# Minibinder design against *Micromonospora coxensis* flavin reductase

Target sequence (possibly a single domain of the protein): MVSGHLPRRPSWACRGCAEPWPCPAYRRRLRPAQQPLAVVVLTTQAVDAIRDLAEPPERVLRRFLWFTPLTEADCLAVLRSTGHA

Starting binder sequence: NNLSEEQLLKISKILVEIVNKAIESKSKEDFEEFGEEKKDEVEKILEDAKKNPSKKSAVSGKTAKKVLKDLKFIFKEIVRRKNQ

The predicted pose of the binder on its target:
């Protein structure tokens, strides 16, 4: 998403900083307005990572999505911040 | 091939709910009915998007189709592991 911070397959390390994707820089720069799209993209990436990594699916899903809004209230707050309401 | 911001938000919320339930669930039965219901909700949103494509698309139709396919994969893998 941010220039230079993209996942590398099959390792799922960040191309820019070599940290495990989603890398800290990506997570810190993710703005509320981008969260709904990010959740969709990260979910599809997590599935690809389940195929690439020898890890339990639940662990991969948590790794990819733990920092996104996890409640309905969080999602609605993102929507309000974009001026939807 | 075009999801509106509203449809994208609905799908993102449902995805988070499915993931959280998959992580929380202790048995196949605890997850399976919930997961199937939410998968159907995503399918309905994607079908609506096909009929009324958004001009200002937040997500491509190819990405939307991949989401549904990936949900079915996640569903099968999570249920299989909890069954053990």
């Amino acid at each position: 998403m941010v220039s230079g911070h993209l996942p590398r397959r099959p390792s799922w390390a960040c191309r820019g900083c070599a940290e495990p994707w989603p890398c800290p820089a990506y997570r810190r720069r993710l703005r509320p307005a981008q969260q709904p799209l990010a959740v969709v993209v990260l979910t599809t990436q997590a599935v690809d990572a389940i195929r690439d990594l020898a890890e339990p699916p639940e662990r991969v899903l948590r790794r990819f999505l733990w920092f996104t809004p996890l409640t309905e209230a969080d999602c609605l707050a993102v929507l309000r911040s974009t001026g939807h309401a | 091939n075009n999801l509106s911001e509203e449809q994208l938000l609905k799908i993102s919320k449902i995805l988070v709910e499915i993931v959280n339930k998959a992580i929380e669930s202790k048995s196949k039965e605890d997850f399976e009915e919930f997961g199937e219901e939410k998968k159907d909700e995503v399918e309905k949103i994607l079908e609506d998007a096909k009929k009324n494509p958004s001009k200002k698309s937040a997500v491509s139709g190819k990405t939307a189709k991949k989401v549904l396919k990936d949900l079915k994969f996640i569903f099968k893998e999570i249920v299989r592991r909890k069954n053990q």

All structures and effects described here come from computational prediction and may not reflect real binding.

## 1. V19A and A58G

With V19A and A58G in place, the binder is predicted to bind about as well as before. In binder helix 1, V19 rests against target L61 and L65, which the shorter alanine only grazes. Loop position 58 loses a faint contact with target L37. Binder K13 also loses its salt bridge to target E72, apparently at little cost. The starting sequence remains the working design.

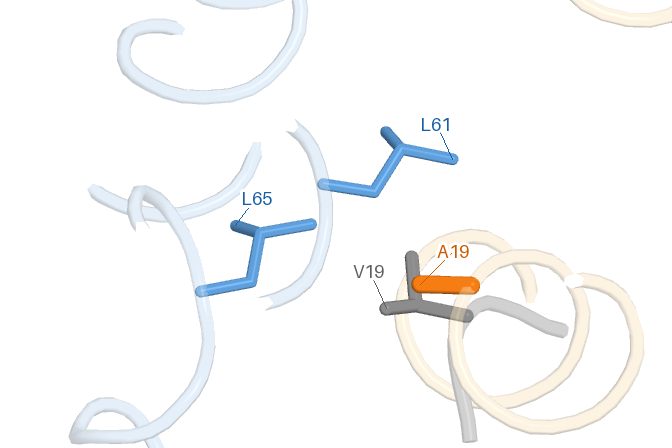
V19A near target L61 and L65, with the old side chain gray, the new one orange and target residues blue. Only one of the repeated predictions is pictured each time, with dashes for its possible hydrogen bonds; the text counts only contacts that most of the models share.

## 2. E6Q

E6Q is predicted to be affinity-neutral. It removes a negative charge from helix 1, but neither side chain holds a steady contact with the target, which may explain the indifference. The mutation is not kept.

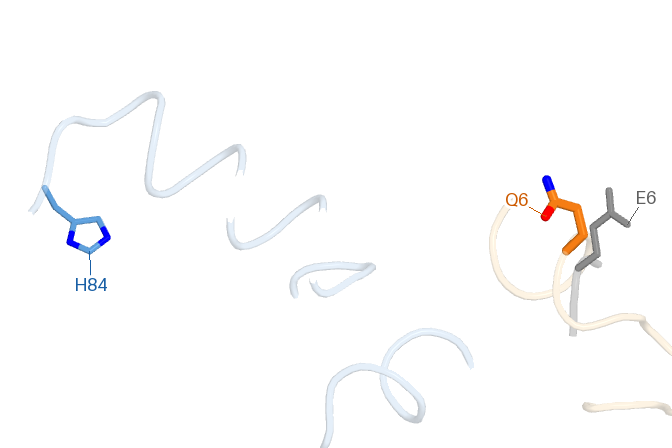
E6Q, shown with target H84.

## 3. S12L and V16W

Introduced into the working design, S12L and V16W produce no net change in predicted binding. Both enlarge side chains on helix 1. Leucine keeps the serine's contacts with target P36 and V39 and adds L70. Tryptophan trades target V39 and P69 for R62, L65 and T71, while retaining L70. The binder shifts, gaining contacts along helix 3 and losing some on helix 1, so gains and losses may cancel. Neither mutation is kept.

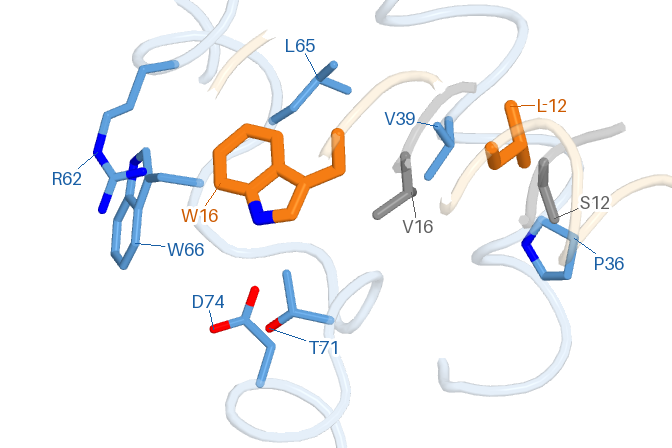
V16W and S12L among target P36, V39, R62, L65, W66, T71 and D74.

## 4. E6A, L15F, D70P and I74T

Per the model, E6A, L15F, D70P and I74T probably leave recognition of the target intact. The binder nevertheless docks differently. Position 6 stays out of contact, and F15 meets target V39, V40 and T43 as leucine does. In helix 3, both P70 and T74 lose target V47, and T74 also loses L61. Helix-breaking proline and polar threonine may suit that greasy patch poorly. The working design is unchanged.

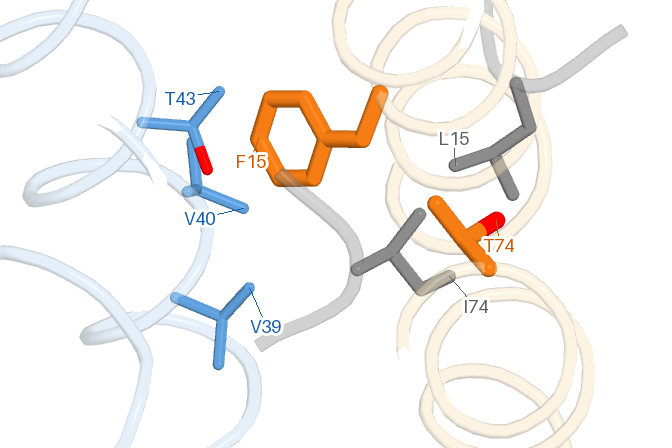
L15F and I74T with target V39, V40 and T43, the old binder overlaid on the new pose.

## 5. L15I and V59L

Adding L15I and V59L is expected to make binding tighter. I15 covers the same target residues as leucine, V39, V40 and T43, with a differently branched side chain. In the loop, L59 brushes target V40 as well as L37. Helix 3 gains contacts, with binder V67 meeting target V40 and binder E77 and I78 meeting target P57. Better seating could explain the gain, though neither mutation can be credited alone. Both enter the working design.

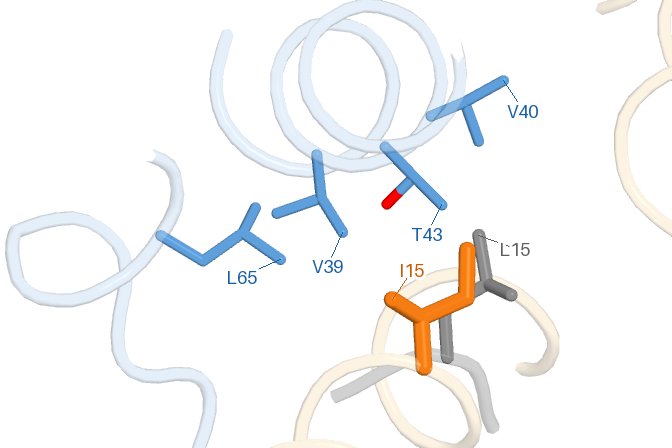
L15I beside target V39, V40, T43 and L65.

## 6. S57T and I78L

The binder is modified through S57T and I78L, and its predicted affinity falls. Loop position 57 has no steady target contact before or after. In helix 3, L78 lies against target P57 and E58 just as isoleucine does, but nearby binder K82 loses its salt bridge to E58. The altered shape may disturb this end of the helix. Both mutations are dropped.

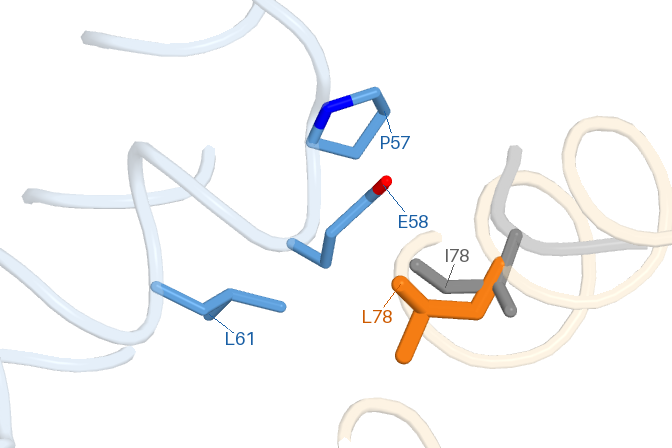
I78L beside target P57, E58 and L61.

## 7. D70H

With D70H in place, the model suggests that the binder binds the target worse. Histidine touches target T44 and V47, as aspartate does, so the contacts do not explain the loss. This helix 3 site may prefer a smaller or negatively charged side chain. D70 stays.

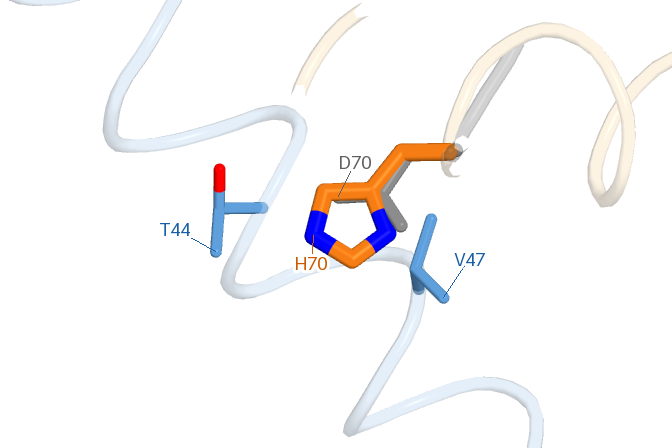
D70H beside target T44 and V47.

## 8. A22V and L59V

Together, A22V and L59V are predicted to be affinity-reducing. In helix 1, valine presses on target E58, which alanine only skims. Reverting loop position 59 gives up the light contact with target V40. Binder K82 loses its salt bridge to E58, and binder V19 loses target L61. A hydrophobic group crowding the glutamate is one possible cause. Neither mutation is kept.

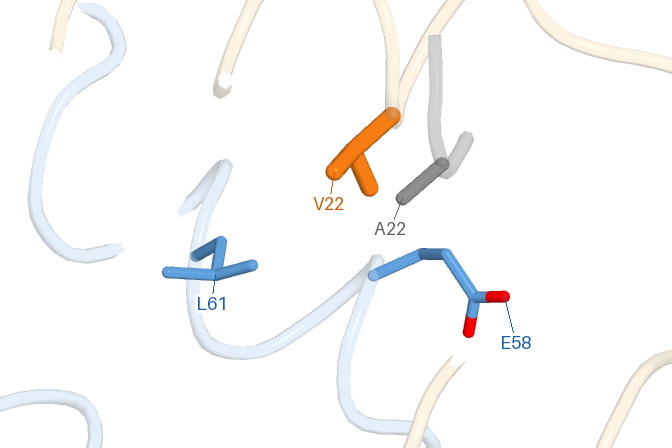
A22V near target E58 and L61.

## 9. I74V and I78F

Introduced into the working design, I74V and I78F produce a loss in predicted binding. Both sit in helix 3. The shorter V74 keeps target L61 but no longer reaches V47, while F78 adds L61 to its contacts with target P57 and E58. The salt bridge from binder K82 disappears again, and helix 1 loses some packing. The ring's extra contact apparently fails to compensate, and the mutant is set aside.

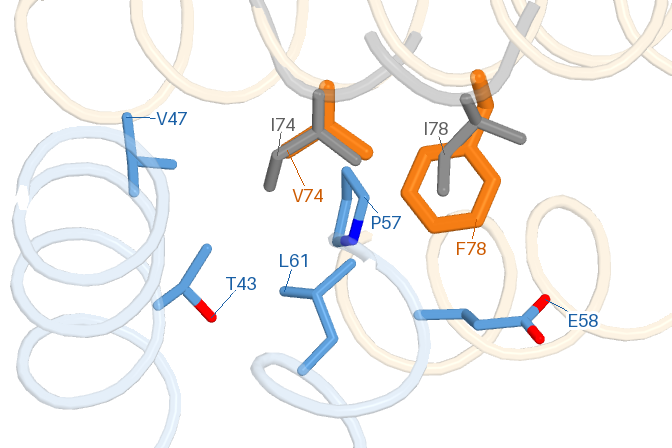
I78F and I74V with target T43, V47, P57, E58 and L61.

## 10. E6K and F75H

Per the model, E6K and F75H probably enhance recognition of the target. The charge reversal in helix 1 removes a faint contact with target L79, and position 75 in helix 3 has no steady target contact either way. Binder R81 gains packing against target P57, but that also happens in mutants 6 and 9, so the contacts leave the gain unexplained. Both mutations are carried forward.

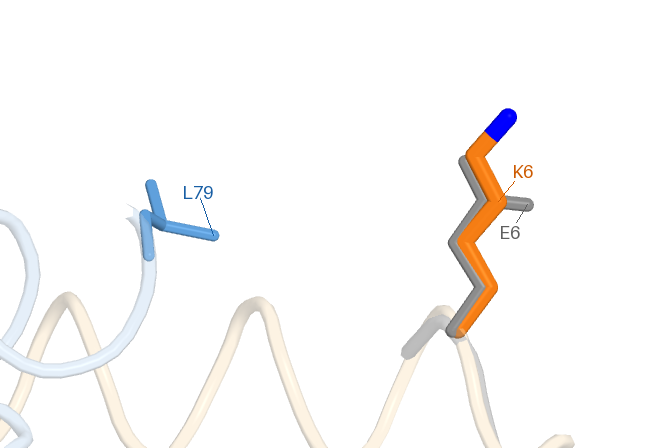
E6K, shown with target L79.

## 11. L8F, L59I, V67M and F73L

Adding L8F, L59I, V67M and F73L is expected to make binding no different. The pose does change. F8 in helix 1 keeps target P36 but loses L37, and I59 in the loop drops its faint contacts. In helix 3, M67 leaves target V40, and L73 lacks the phenylalanine's contacts with target V47 and I50. Even swaps between hydrophobic residues can thus alter the modelled docking. None is kept.

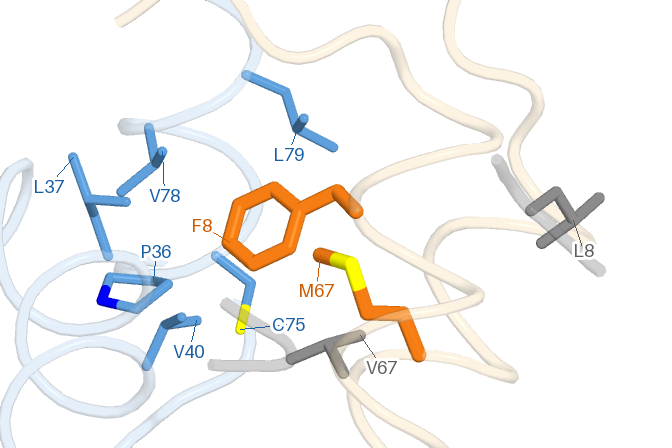
L8F and V67M with target P36, L37, V40, C75, V78 and L79, the old binder overlaid on the new pose.

## 12. R81S

The binder is modified through R81S, and its predicted affinity rises. Near the end of helix 3, arginine lies against target P56 and P57 and forms a salt bridge with E58. Serine keeps P57 and hydrogen-bonds to E58 instead. Binder I78 now reaches target L61, and binder D70 gains a hydrogen bond to target T44. The small side chain may let the helix settle more snugly, while binder K82 still pairs with E58. R81S joins the working design.

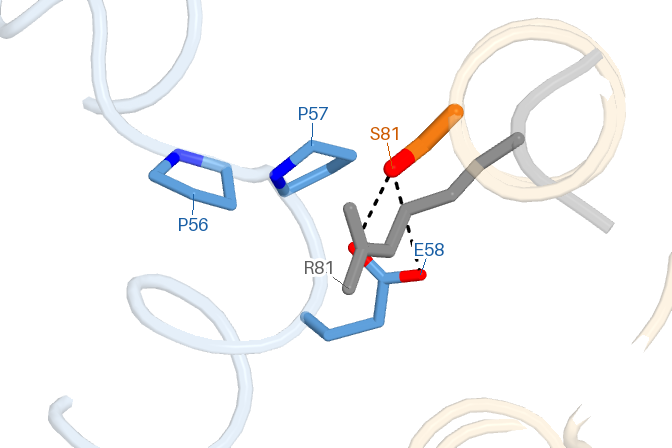
R81S beside target P56, P57 and E58.

## 13. E5F, S12L, D70F and I74T

With E5F, S12L, D70F and I74T in place, the binder is predicted to bind worse. It adopts a different pose. In helix 1, F5 loses target T82, and L12 loses target P36 and V39. In helix 3, F70 gives up the hydrogen bond to target T44 and moves to target D74 and V78, while T74 leaves target V47 and L61 for L70. With both helices altered, no single cause can be identified. All four are dropped.

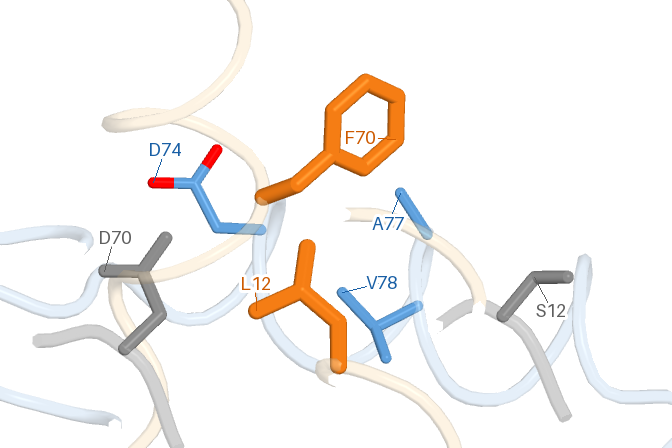
D70F and S12L with target D74, A77 and V78, the old binder overlaid on the new pose.

## 14. K13F, V19M, F73Q and I78N

The set K13F, V19M, F73Q and I78N is predicted to be affinity-reducing. The binder again docks differently. In helix 1, F13 loses a faint contact with target L70, and M19 only grazes target L61, L65 and L70. In helix 3, Q73 loses target V47, I50 and R51, and N78 loses target P57, E58 and L61. Polar amides are probably poor substitutes on this largely hydrophobic surface. The working design stands.

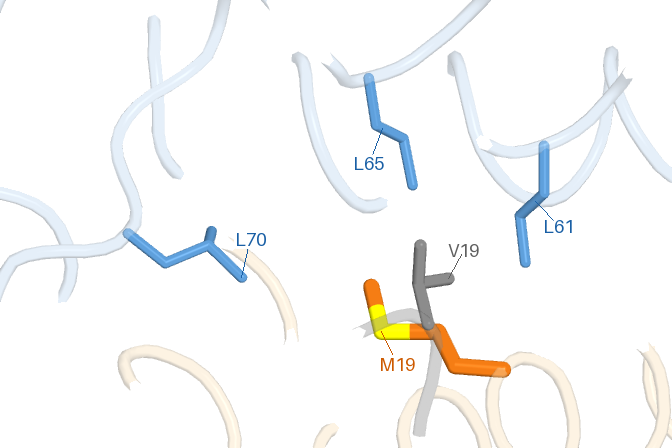
V19M near target L61, L65 and L70.

## 15. E24K and I78V

Introduced into the working design, E24K and I78V produce a loss in predicted binding. Position 24 in helix 1 reverses its charge but has no steady target contact in either form. The pose changes, and V78 meets target L65 instead of P57, E58 and L61. The contacts do not show which mutation drives the move. The pair is not kept.

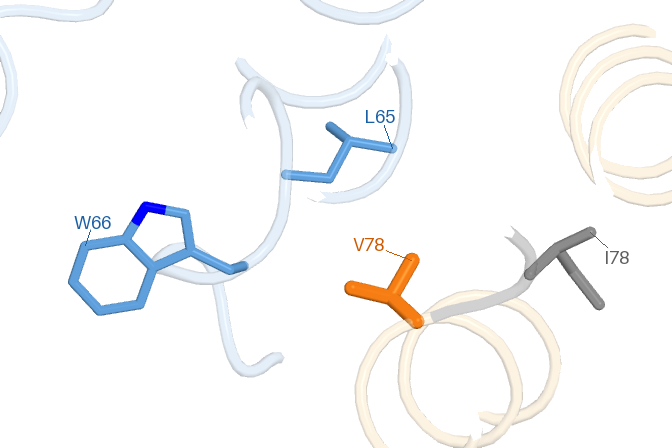
I78V with target L65 and W66, the old binder overlaid on the new pose.

## 16. E33K, D48E, I78V and N83S

Per the model, E33K, D48E, I78V and N83S probably enhance recognition of the target. Positions 33 and 48 in helix 2 and position 83 in helix 3 have no steady target contacts before or after. V78 keeps only target P57, while binder V16 gains target P69. These contacts do little to explain the gain. Since I78V also appears in mutant 15, the accompanying mutations seem to matter. All four enter the working design.

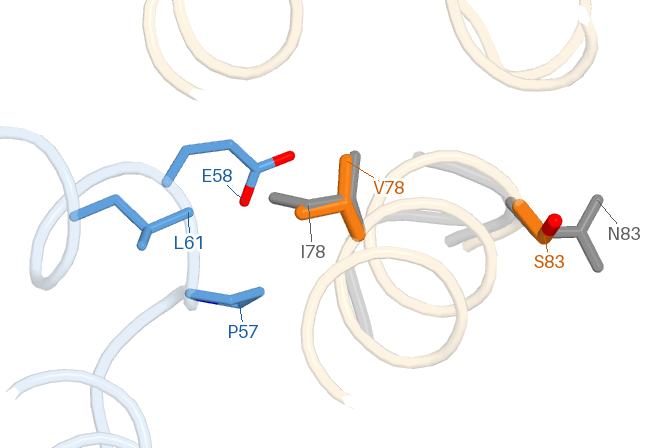
I78V and N83S with target P57, E58 and L61.

## 17. L8W, L9A, I74A and K82R

Adding L8W, L9A, I74A and K82R is expected to leave binding about the same. The binder takes a different pose. In helix 1, A9 loses target P36, C75, V78 and L79, while W8 keeps P36 and L37 and picks up L79, perhaps partly replacing its neighbor. In helix 3, A74 loses target V47 and L61, and R82 preserves the salt bridge to target E58. None is carried forward.

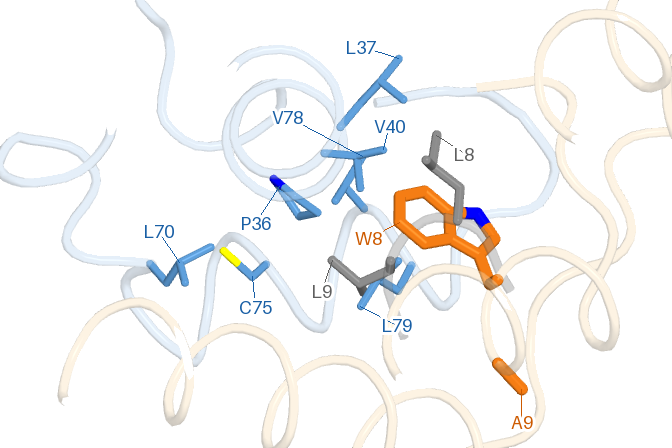
L8W and L9A with target P36, L37, V40, L70, C75, V78 and L79.

## 18. L9I

The binder is modified through L9I, and its predicted affinity falls. Leucine nestles among target P36, C75, V78 and L79, whereas isoleucine holds none of them. The pose shifts, and binder E5, V16 and V67 lose contacts too. The two side chains are the same size, so branching next to the backbone probably fits this site poorly. L9 stays.

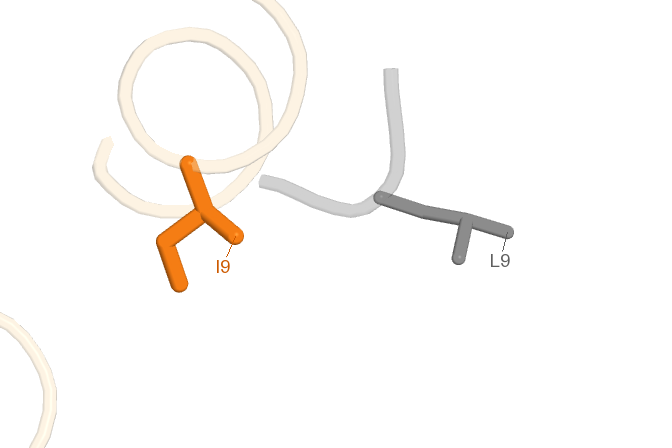
L9I, with the old binder overlaid on the new pose and no target residue close enough to draw.

## The final design

The best design is mutant 16, which carries E6K, L15I, E33K, D48E, V59L, F75H, I78V, R81S and N83S. It is predicted to bind far better than the start, with a confidently modelled interface.

Final binder sequence: NNLSEKQLLKISKIIVEIVNKAIESKSKEDFEKFGEEKKDEVEKILEEAKKNPSKKSALSGKTAKKVLKDLKFIHKEVVRSKSQ

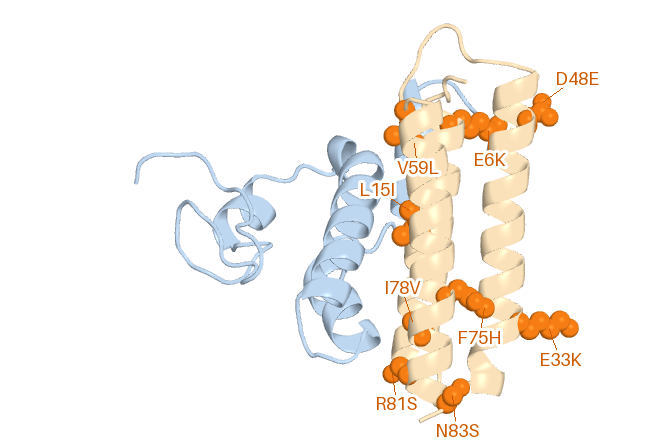
The final complex, with the target pale blue, the binder pale orange and side chains that differ from the start as orange spheres.

## What the predictions favor

The predictions favor a mostly hydrophobic face built from binder helices 1 and 3. On helix 1, L8 covers target P36 and L37, and leucine at 9 fills the site formed by target P36, C75, V78 and L79. Binder I15, V16 and V19 continue the strip across target V39, V40, T43, L70, L61 and L65. Extra bulk at 12 and 16 brings no predicted benefit.

On helix 3, hydrophobic V67, F73 and I74 cover target V40, V47, I50 and L61, and a compact valine or isoleucine at 78 rests on target P57. The favored polar contacts are aspartate at 70 with target T44, and serine at 81 plus a positive residue at 82 with target E58.

The clearest changes to avoid are isoleucine at 9 and histidine at 70, each unfavorable alone. Evidence from combined mutations also argues against valine at 22, leucine or phenylalanine at 78, and polar amides at 73 and 78. Several predicted gains involve positions with no steady target contact, so the rest of the binder deserves attention too.